Engineer: The surface our binder covers combines helices and loops on an acylphosphatase from Ligilactobacillus.

The target sequence: MFESLVKKLQKIYLHSSVTTVPIPDFKETAPERRRILFTGIVQGVGFRYQAKLLADRLFLSGWVKNLPNGQVEMVVQGAPEKIDFLISQMQHTGRIKISRIQTHLLEVDWTEAGFKILS

The starting 71-residue minibinder: MSLFEKIKKILDSLPPDEAITLYSLLFQIVALLYAENAGKSSEKAKEIADLYKKMKEARPEYVKRYKESLQ

In silico complex, binder last:
């Protein structure tokens, strides 16, 4: 019952989207929250834009920003399989070259909604 | 029965941990729909805005139920 309601609402959002990126059918599981640092060729290559597009389609919350040292910092919350998919897709984009990924678990923030690009 | 009333009925039937998990997912979807329809005046946009408001108002109840269940 609740799975069909979730899929109906997800369909409404995805139908209104102009992107054609295919998203696997994930089971909805308890969320976790991660802080992720990406090292490599990750600034000036569309990383933050790609991350926001995927996160919105995966219904993940959080944010992404460039750091002064050249890294990209992300805080992302949602089902672990969806977060893993997001990270995998960032590694398969030709202009982006990730040399290191550091991950730390954070406490879930039940009030967090949407995914934002911070400056 | 409104969409919010259907959602609330389902959430109220679940154990606290499952309820907050489903609430969190539904709120993410509704928040995205609300943001995409911001500034629009269609009937659909009004329904989404109403749902968004009601979901936000309900959040403290489900967070409280979950936190109490951890004791």
């Amino acid at each position: 019952m609740f799975e069909s309601l979730v899929k109906k609402l997800q369909k409404i959002y995805l139908h209104s989207s102009v992107t054609t990126v295919p998203i696997p059918d994930f089971k909805e599981t308890a969320p976790e929250r991660r802080r992720i640092l990406f090292t490599g060729i990750v600034q000036g290559v569309g990383f933050r834009y790609q991350a926001k597009l995927l996160a919105d389609r995966l219904f993940l919350s959080g944010w992404v920003k460039n750091l002064p040292n050249g890294q990209v910092e992300m805080v992302v919350q949602g089902a672990p399989e969806k977060i893993d998919f997001l990270i995998s897709q960032m590694q398969h984009t030709g202009r982006i070259k990730i040399s290191r990924i550091q991950t730390h678990l954070l406490e879930v923030d039940w009030t967090e909604a949407g995914f934002k690009i911070l400056s | 029965m409104s969409l919010f009333e259907k959602i609330k009925k389902i959430l109220d039937s679940l154990p606290p941990d499952e309820a907050i998990t489903l609430y969190s997912l539904l709120f993410q979807i509704v928040a995205l729909l609300y943001a995409e329809n911001a500034g629009k005046s269609s009937e659909k946009a009004k329904e989404i805005a109403d749902l968004y408001k009601k979901m936000k108002e309900a959040r403290p109840e489900y967070v409280k139920r979950y936190k109490e269940s951890l004791q």

Analyst: The binder's second helix supplies most of the contact. All structures and outcomes here are computed, with nothing measured in a lab.

Engineer: Is asparagine in place of the binder's Gln28 likely to harm binding?

Analyst: Yes, it is predicted to. From helix 2, Gln28 hydrogen-bonds to the backbone of target Glu112 and Gly114 and touches Ala113. The variant has no reliable placement, perhaps because the shorter amide cannot reach that loop.

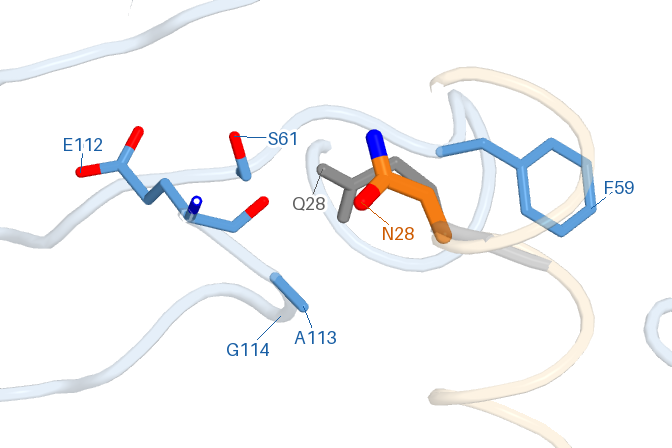
Asparagine (orange) in place of Gln28 (gray), overlaid on the earlier pose, with target residues including Glu112 and Gly114 in blue. Dashes in these pictures mark polar contacts in a single prediction; the text follows the consensus of the predictions, so the two can differ.

Engineer: Does methionine in place of Tyr66 improve or worsen binding?

Analyst: It worsens predicted binding. This helix 3 tyrosine rests against target Trp110, and methionine leaves the docking uncertain, suggesting the aromatic ring matters.

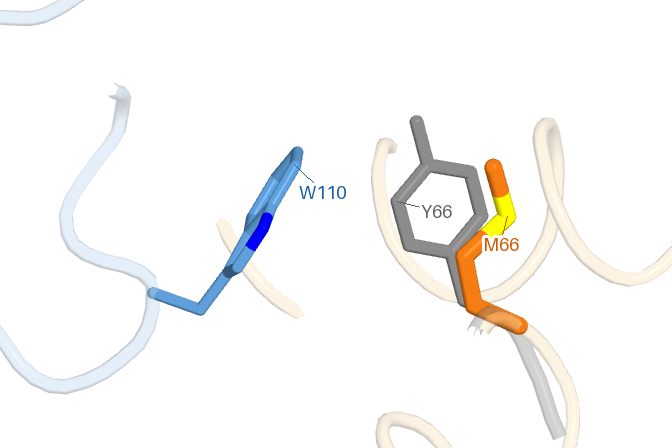
Methionine in place of Tyr66, overlaid on the earlier pose beside target Trp110.

Engineer: Would methionine in place of Ile10 improve on the running best?

Analyst: No, it is modelled as a lateral change. This helix 1 position keeps target Phe2 and gains Leu5, but binder Ile7 loses Leu5, possibly an even trade.

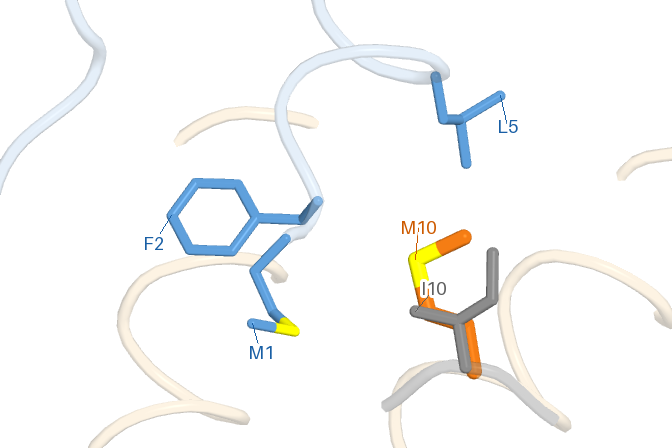
Methionine in place of Ile10, with target Phe2 and Leu5.

Engineer: How would you classify phenylalanine in place of Ser24?

Analyst: Affinity-enhancing, by prediction. Serine, on helix 2, meets only target Trp110, while phenylalanine also reaches Pro31 and Gln77, probably filling spare space. Binder Leu14 gains target Phe2, and binder Ile7 loses target Leu5. This becomes the running best.

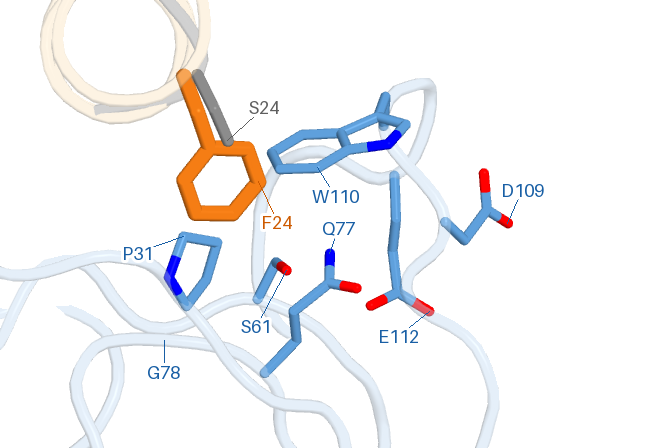
Phenylalanine in place of Ser24, with target Pro31, Gln77 and Trp110.

Engineer: Would serine in place of Arg59 make a stronger or weaker candidate?

Analyst: Neither; it is predicted to be equivalent. This helix 3 position nearly loses touch with target Thr111, and binder Leu33 leaves target Tyr13. Binder Phe24 and Ala31 gain target Gly78 and Ala113 respectively, which may compensate. Arginine stays.

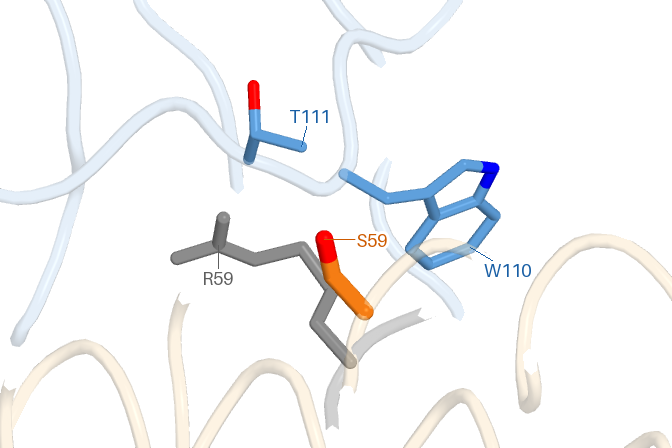
Serine in place of Arg59, with target Trp110 and Thr111.

Engineer: Is glutamate in place of Ile29 likely to be harmful?

Analyst: Yes, the predicted harm is large. Ile29, on helix 2, nestles against target Leu9, Gln10 and Phe59. Glutamate gives no dependable complex, plausibly because burying a charge in this mostly greasy patch is costly.

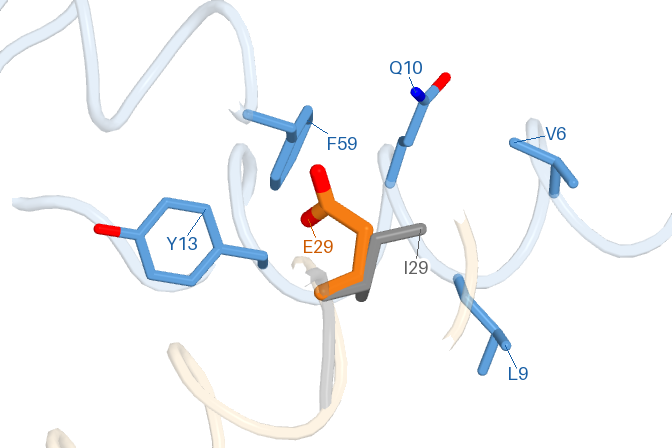
Glutamate in place of Ile29, overlaid on the earlier pose near target Leu9, Gln10 and Phe59.

Engineer: Does serine in place of Ile29 help or hurt?

Analyst: It hurts predicted binding. Of those target partners only Leu9 remains, so serine is probably too small and polar. Elsewhere, binder Leu33 gains target Ile12 and binder Arg59 bonds to target Thr111's backbone, while binder Val63 loses target Trp110.

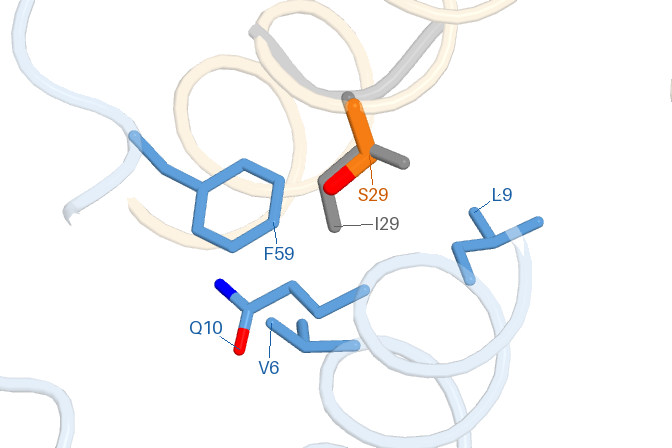
Serine in place of Ile29, with target Leu9, Gln10 and Phe59.

Engineer: Would switching to arginine in place of Gln28 be an improvement?

Analyst: No, a major predicted setback, with no trustworthy docking. A long, charged side chain presumably cannot reproduce glutamine's fit against the backbone of target Glu112 and Gly114.

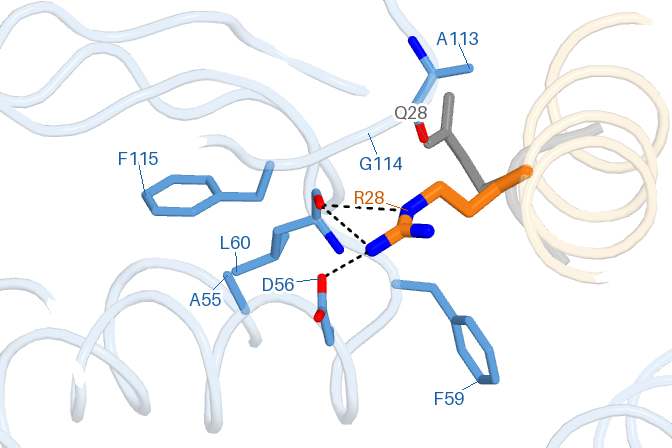
Arginine in place of Gln28, with target Phe59, Ala113 and Gly114.

Engineer: How does tryptophan in place of Ile20 rate for affinity?

Analyst: It sharply reduces expected affinity. Ile20, early in helix 2, lies against target Trp110. The variant finds no convincing position, perhaps because its bulky ring crowds that spot.

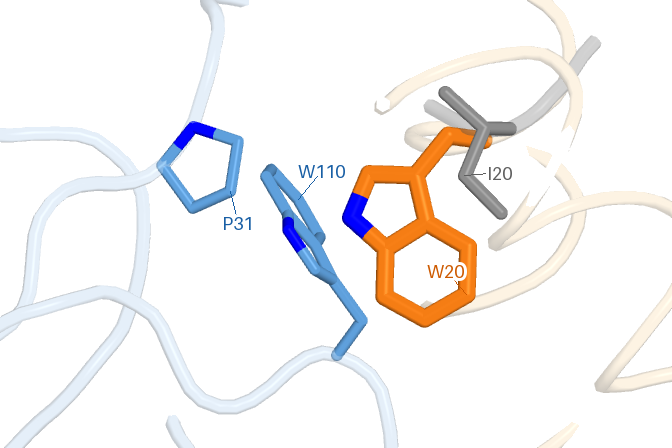
Tryptophan in place of Ile20, with target Pro31 and Trp110.

Engineer: Is the candidate stronger or weaker with asparagine in place of Leu32?

Analyst: Stronger, the prediction suggests. This helix 2 leucine touches target Tyr13, Asp56 and Phe59. Asparagine keeps both rings and hydrogen-bonds to Asp56's backbone, while binder Leu33 gains target Ile12. Either gain might contribute, and the mutation joins Phe24 in the running best.

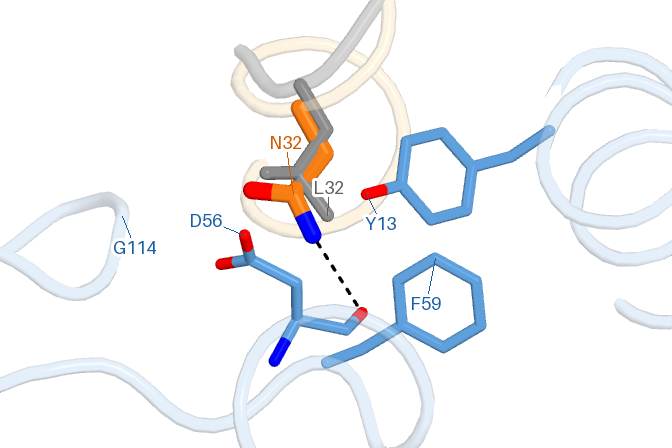
Asparagine in place of Leu32, with target Tyr13, Asp56 and Phe59.

Engineer: Is lysine in place of Arg59 likely to damage binding?

Analyst: Yes, severely, in the prediction. Yet lysine keeps the charge and the contact with target Thr111, even adding a hydrogen bond to its backbone. The contacts do not explain this step.

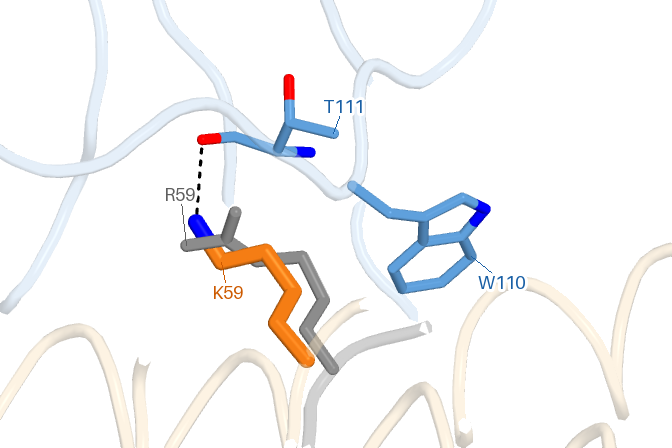
Lysine in place of Arg59, with target Trp110 and Thr111.

Engineer: Does alanine in place of Thr21 improve or worsen binding?

Analyst: It greatly improves predicted binding. Threonine, on helix 2, only grazes target Thr29, Ala30 and Pro31, whereas alanine settles against Glu28 and Thr29, perhaps letting the helix sit closer. Binder Ile20, Phe24 and Leu25 gain target Ala30, Gly78 and Phe59 respectively, although Phe24 loses target Trp110 and binder Asn32 loses its backbone bond. Ala21 is carried forward.

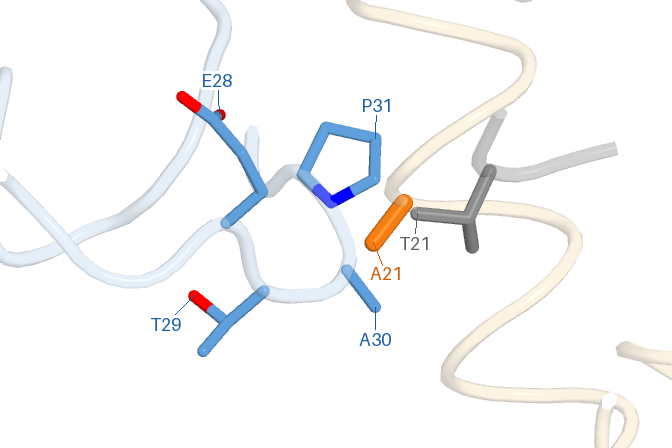
Alanine in place of Thr21, with target Glu28, Thr29, Ala30 and Pro31.

Engineer: Would adopting glutamate in place of Lys6 improve our hit?

Analyst: No, it is predicted to be a sideways move. The helix 1 lysine has no steady partner, while glutamate forms a salt bridge with target Lys8. Such pairs often add little when exposed, and binder Ile29 loses target Gln10.

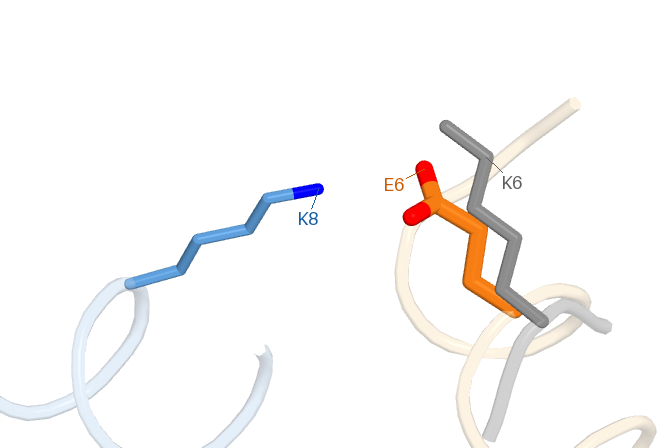
Glutamate in place of Lys6, with target Lys8.

Engineer: How would you classify isoleucine in place of Lys56?

Analyst: Strongly affinity-reducing, as modelled. Neither residue at this helix 3 position steadily touches the target, yet the binder shifts. Its Ile29 loses target Gln10, its Asn32 loses target Tyr13, and its Arg59 loses a bond to target Trp110's backbone. The effect appears indirect.

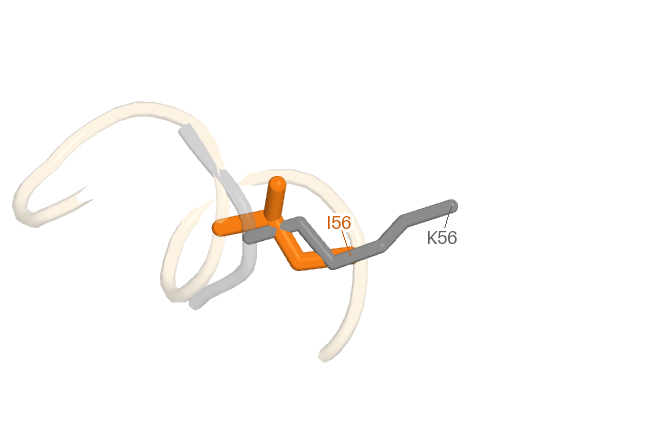
Isoleucine in place of Lys56, with the old binder overlaid on the new pose and no target residue close enough to draw.

Engineer: Would isoleucine in place of Leu3 be stronger or weaker?

Analyst: Neither, by prediction. Leucine on helix 1 touches target Leu5 and isoleucine has no lasting contact, so that interaction seems dispensable.

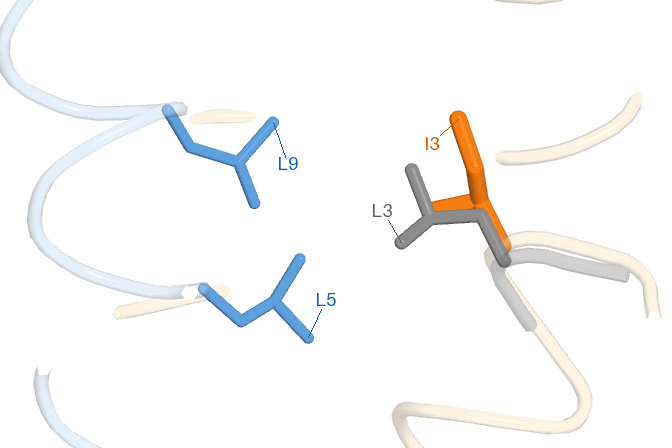
Isoleucine in place of Leu3, with target Leu5 and Leu9.

Engineer: Is tyrosine in place of Gln28 likely to be harmful?

Analyst: Yes, it is predicted to be very harmful. Tyrosine trades the backbone bonds to target Glu112 and Gly114 for one to Leu60. The binder shifts, its Phe24 and Phe27 losing target Gly78 and Ala113 respectively. With asparagine and arginine also faring poorly, glutamine's length and amide both seem important.

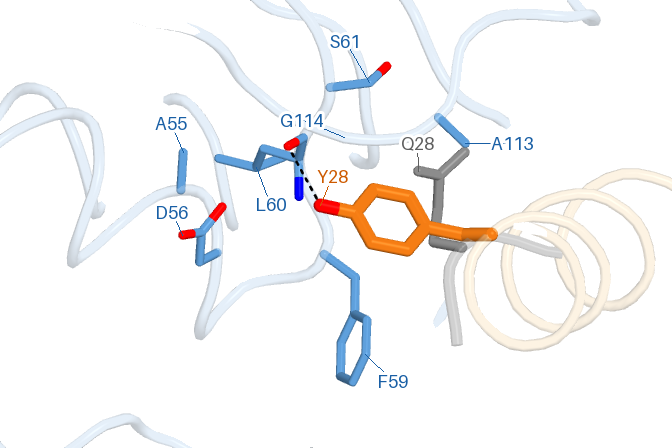
Tyrosine in place of Gln28, with target Phe59, Leu60, Ser61 and Gly114.

Engineer: Would tryptophan in place of Ile7 improve on the running best?

Analyst: No, the two are modelled as about level. Isoleucine on helix 1 just brushes target Leu5, while tryptophan lies against Leu5 and Leu9. Binder Ile29 loses target Gln10, possibly offsetting that.

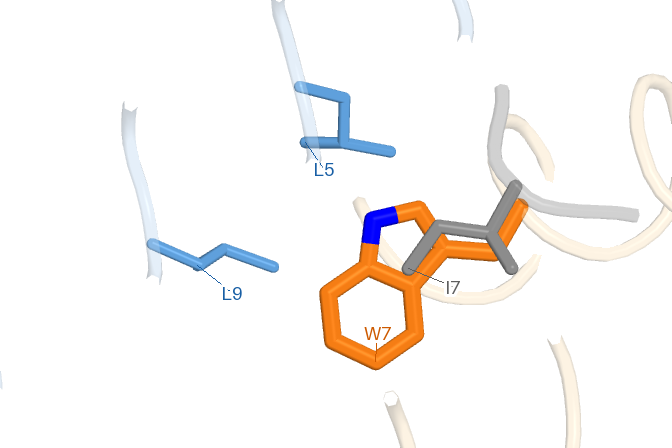
Tryptophan in place of Ile7, with target Leu5 and Leu9.

Engineer: Is methionine in place of Ile20 affinity-enhancing, reducing or neutral?

Analyst: Reducing, by prediction. Methionine keeps target Trp110 but loses Ala30, and binder Ile29 loses target Gln10. As with tryptophan here, compact, branched isoleucine seems the better fit.

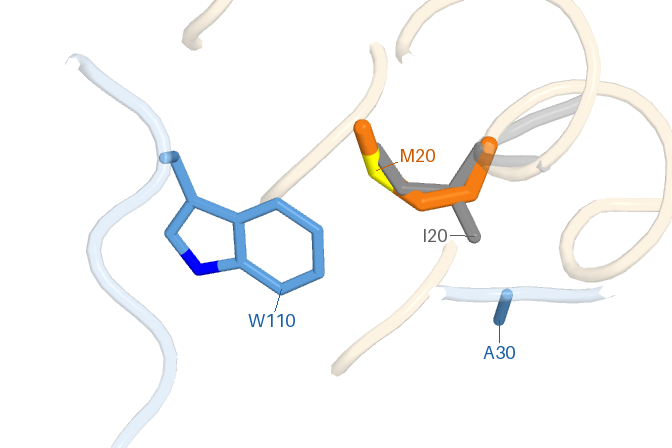
Methionine in place of Ile20, with target Ala30 and Trp110.

Engineer: Would methionine in place of Asn32 make a stronger or weaker candidate?

Analyst: Neither; predicted binding is similar. Asparagine now touches only target Tyr13, and methionine adds Asp56 and Phe59 without evident benefit. A polar side chain therefore seems optional here.

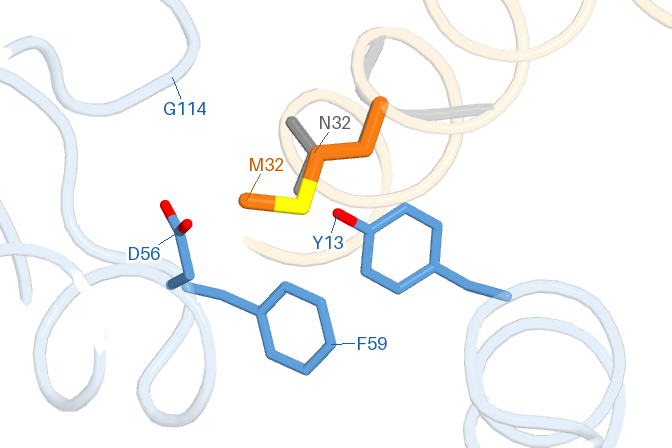
Methionine in place of Asn32, with target Tyr13, Asp56 and Phe59.

Engineer: Which design is best overall?

Analyst: The one carrying Ala21, Phe24 and Asn32. It is predicted to bind far better than the start, with a confidently modelled interface.

Its sequence: MSLFEKIKKILDSLPPDEAIALYFLLFQIVANLYAENAGKSSEKAKEIADLYKKMKEARPEYVKRYKESLQ

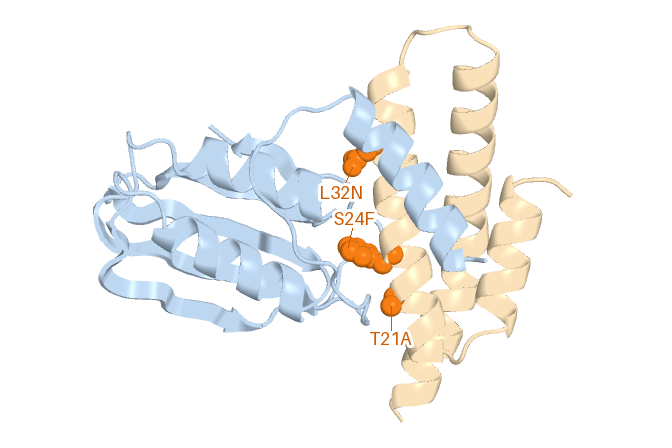
The final complex, with the target pale blue, the binder pale orange and the mutated side chains as orange spheres.

Engineer: What does this target want from a binder?

Analyst: The predictions favor an interface carried by helix 2. That means a small residue at 21 against target Glu28 and Thr29, an aromatic at 24 beside target Pro31, Gln77 and Gly78, and glutamine at 28 for the backbone of target Glu112 and Gly114. Isoleucine suits both 20, against target Ala30 and Trp110, and 29, against target Leu9 and Phe59. Position 32 accepts asparagine or methionine beside target Tyr13.

On helix 3, they favor keeping Tyr66 and Arg59 near target Trp110, although serine at 59 is tolerated in an earlier design. They disfavor lysine at 59, isoleucine at 56, longer or bulkier residues at 20, and small polar or acidic ones at 29. The extra contacts tried from helix 1 bring no predicted gain.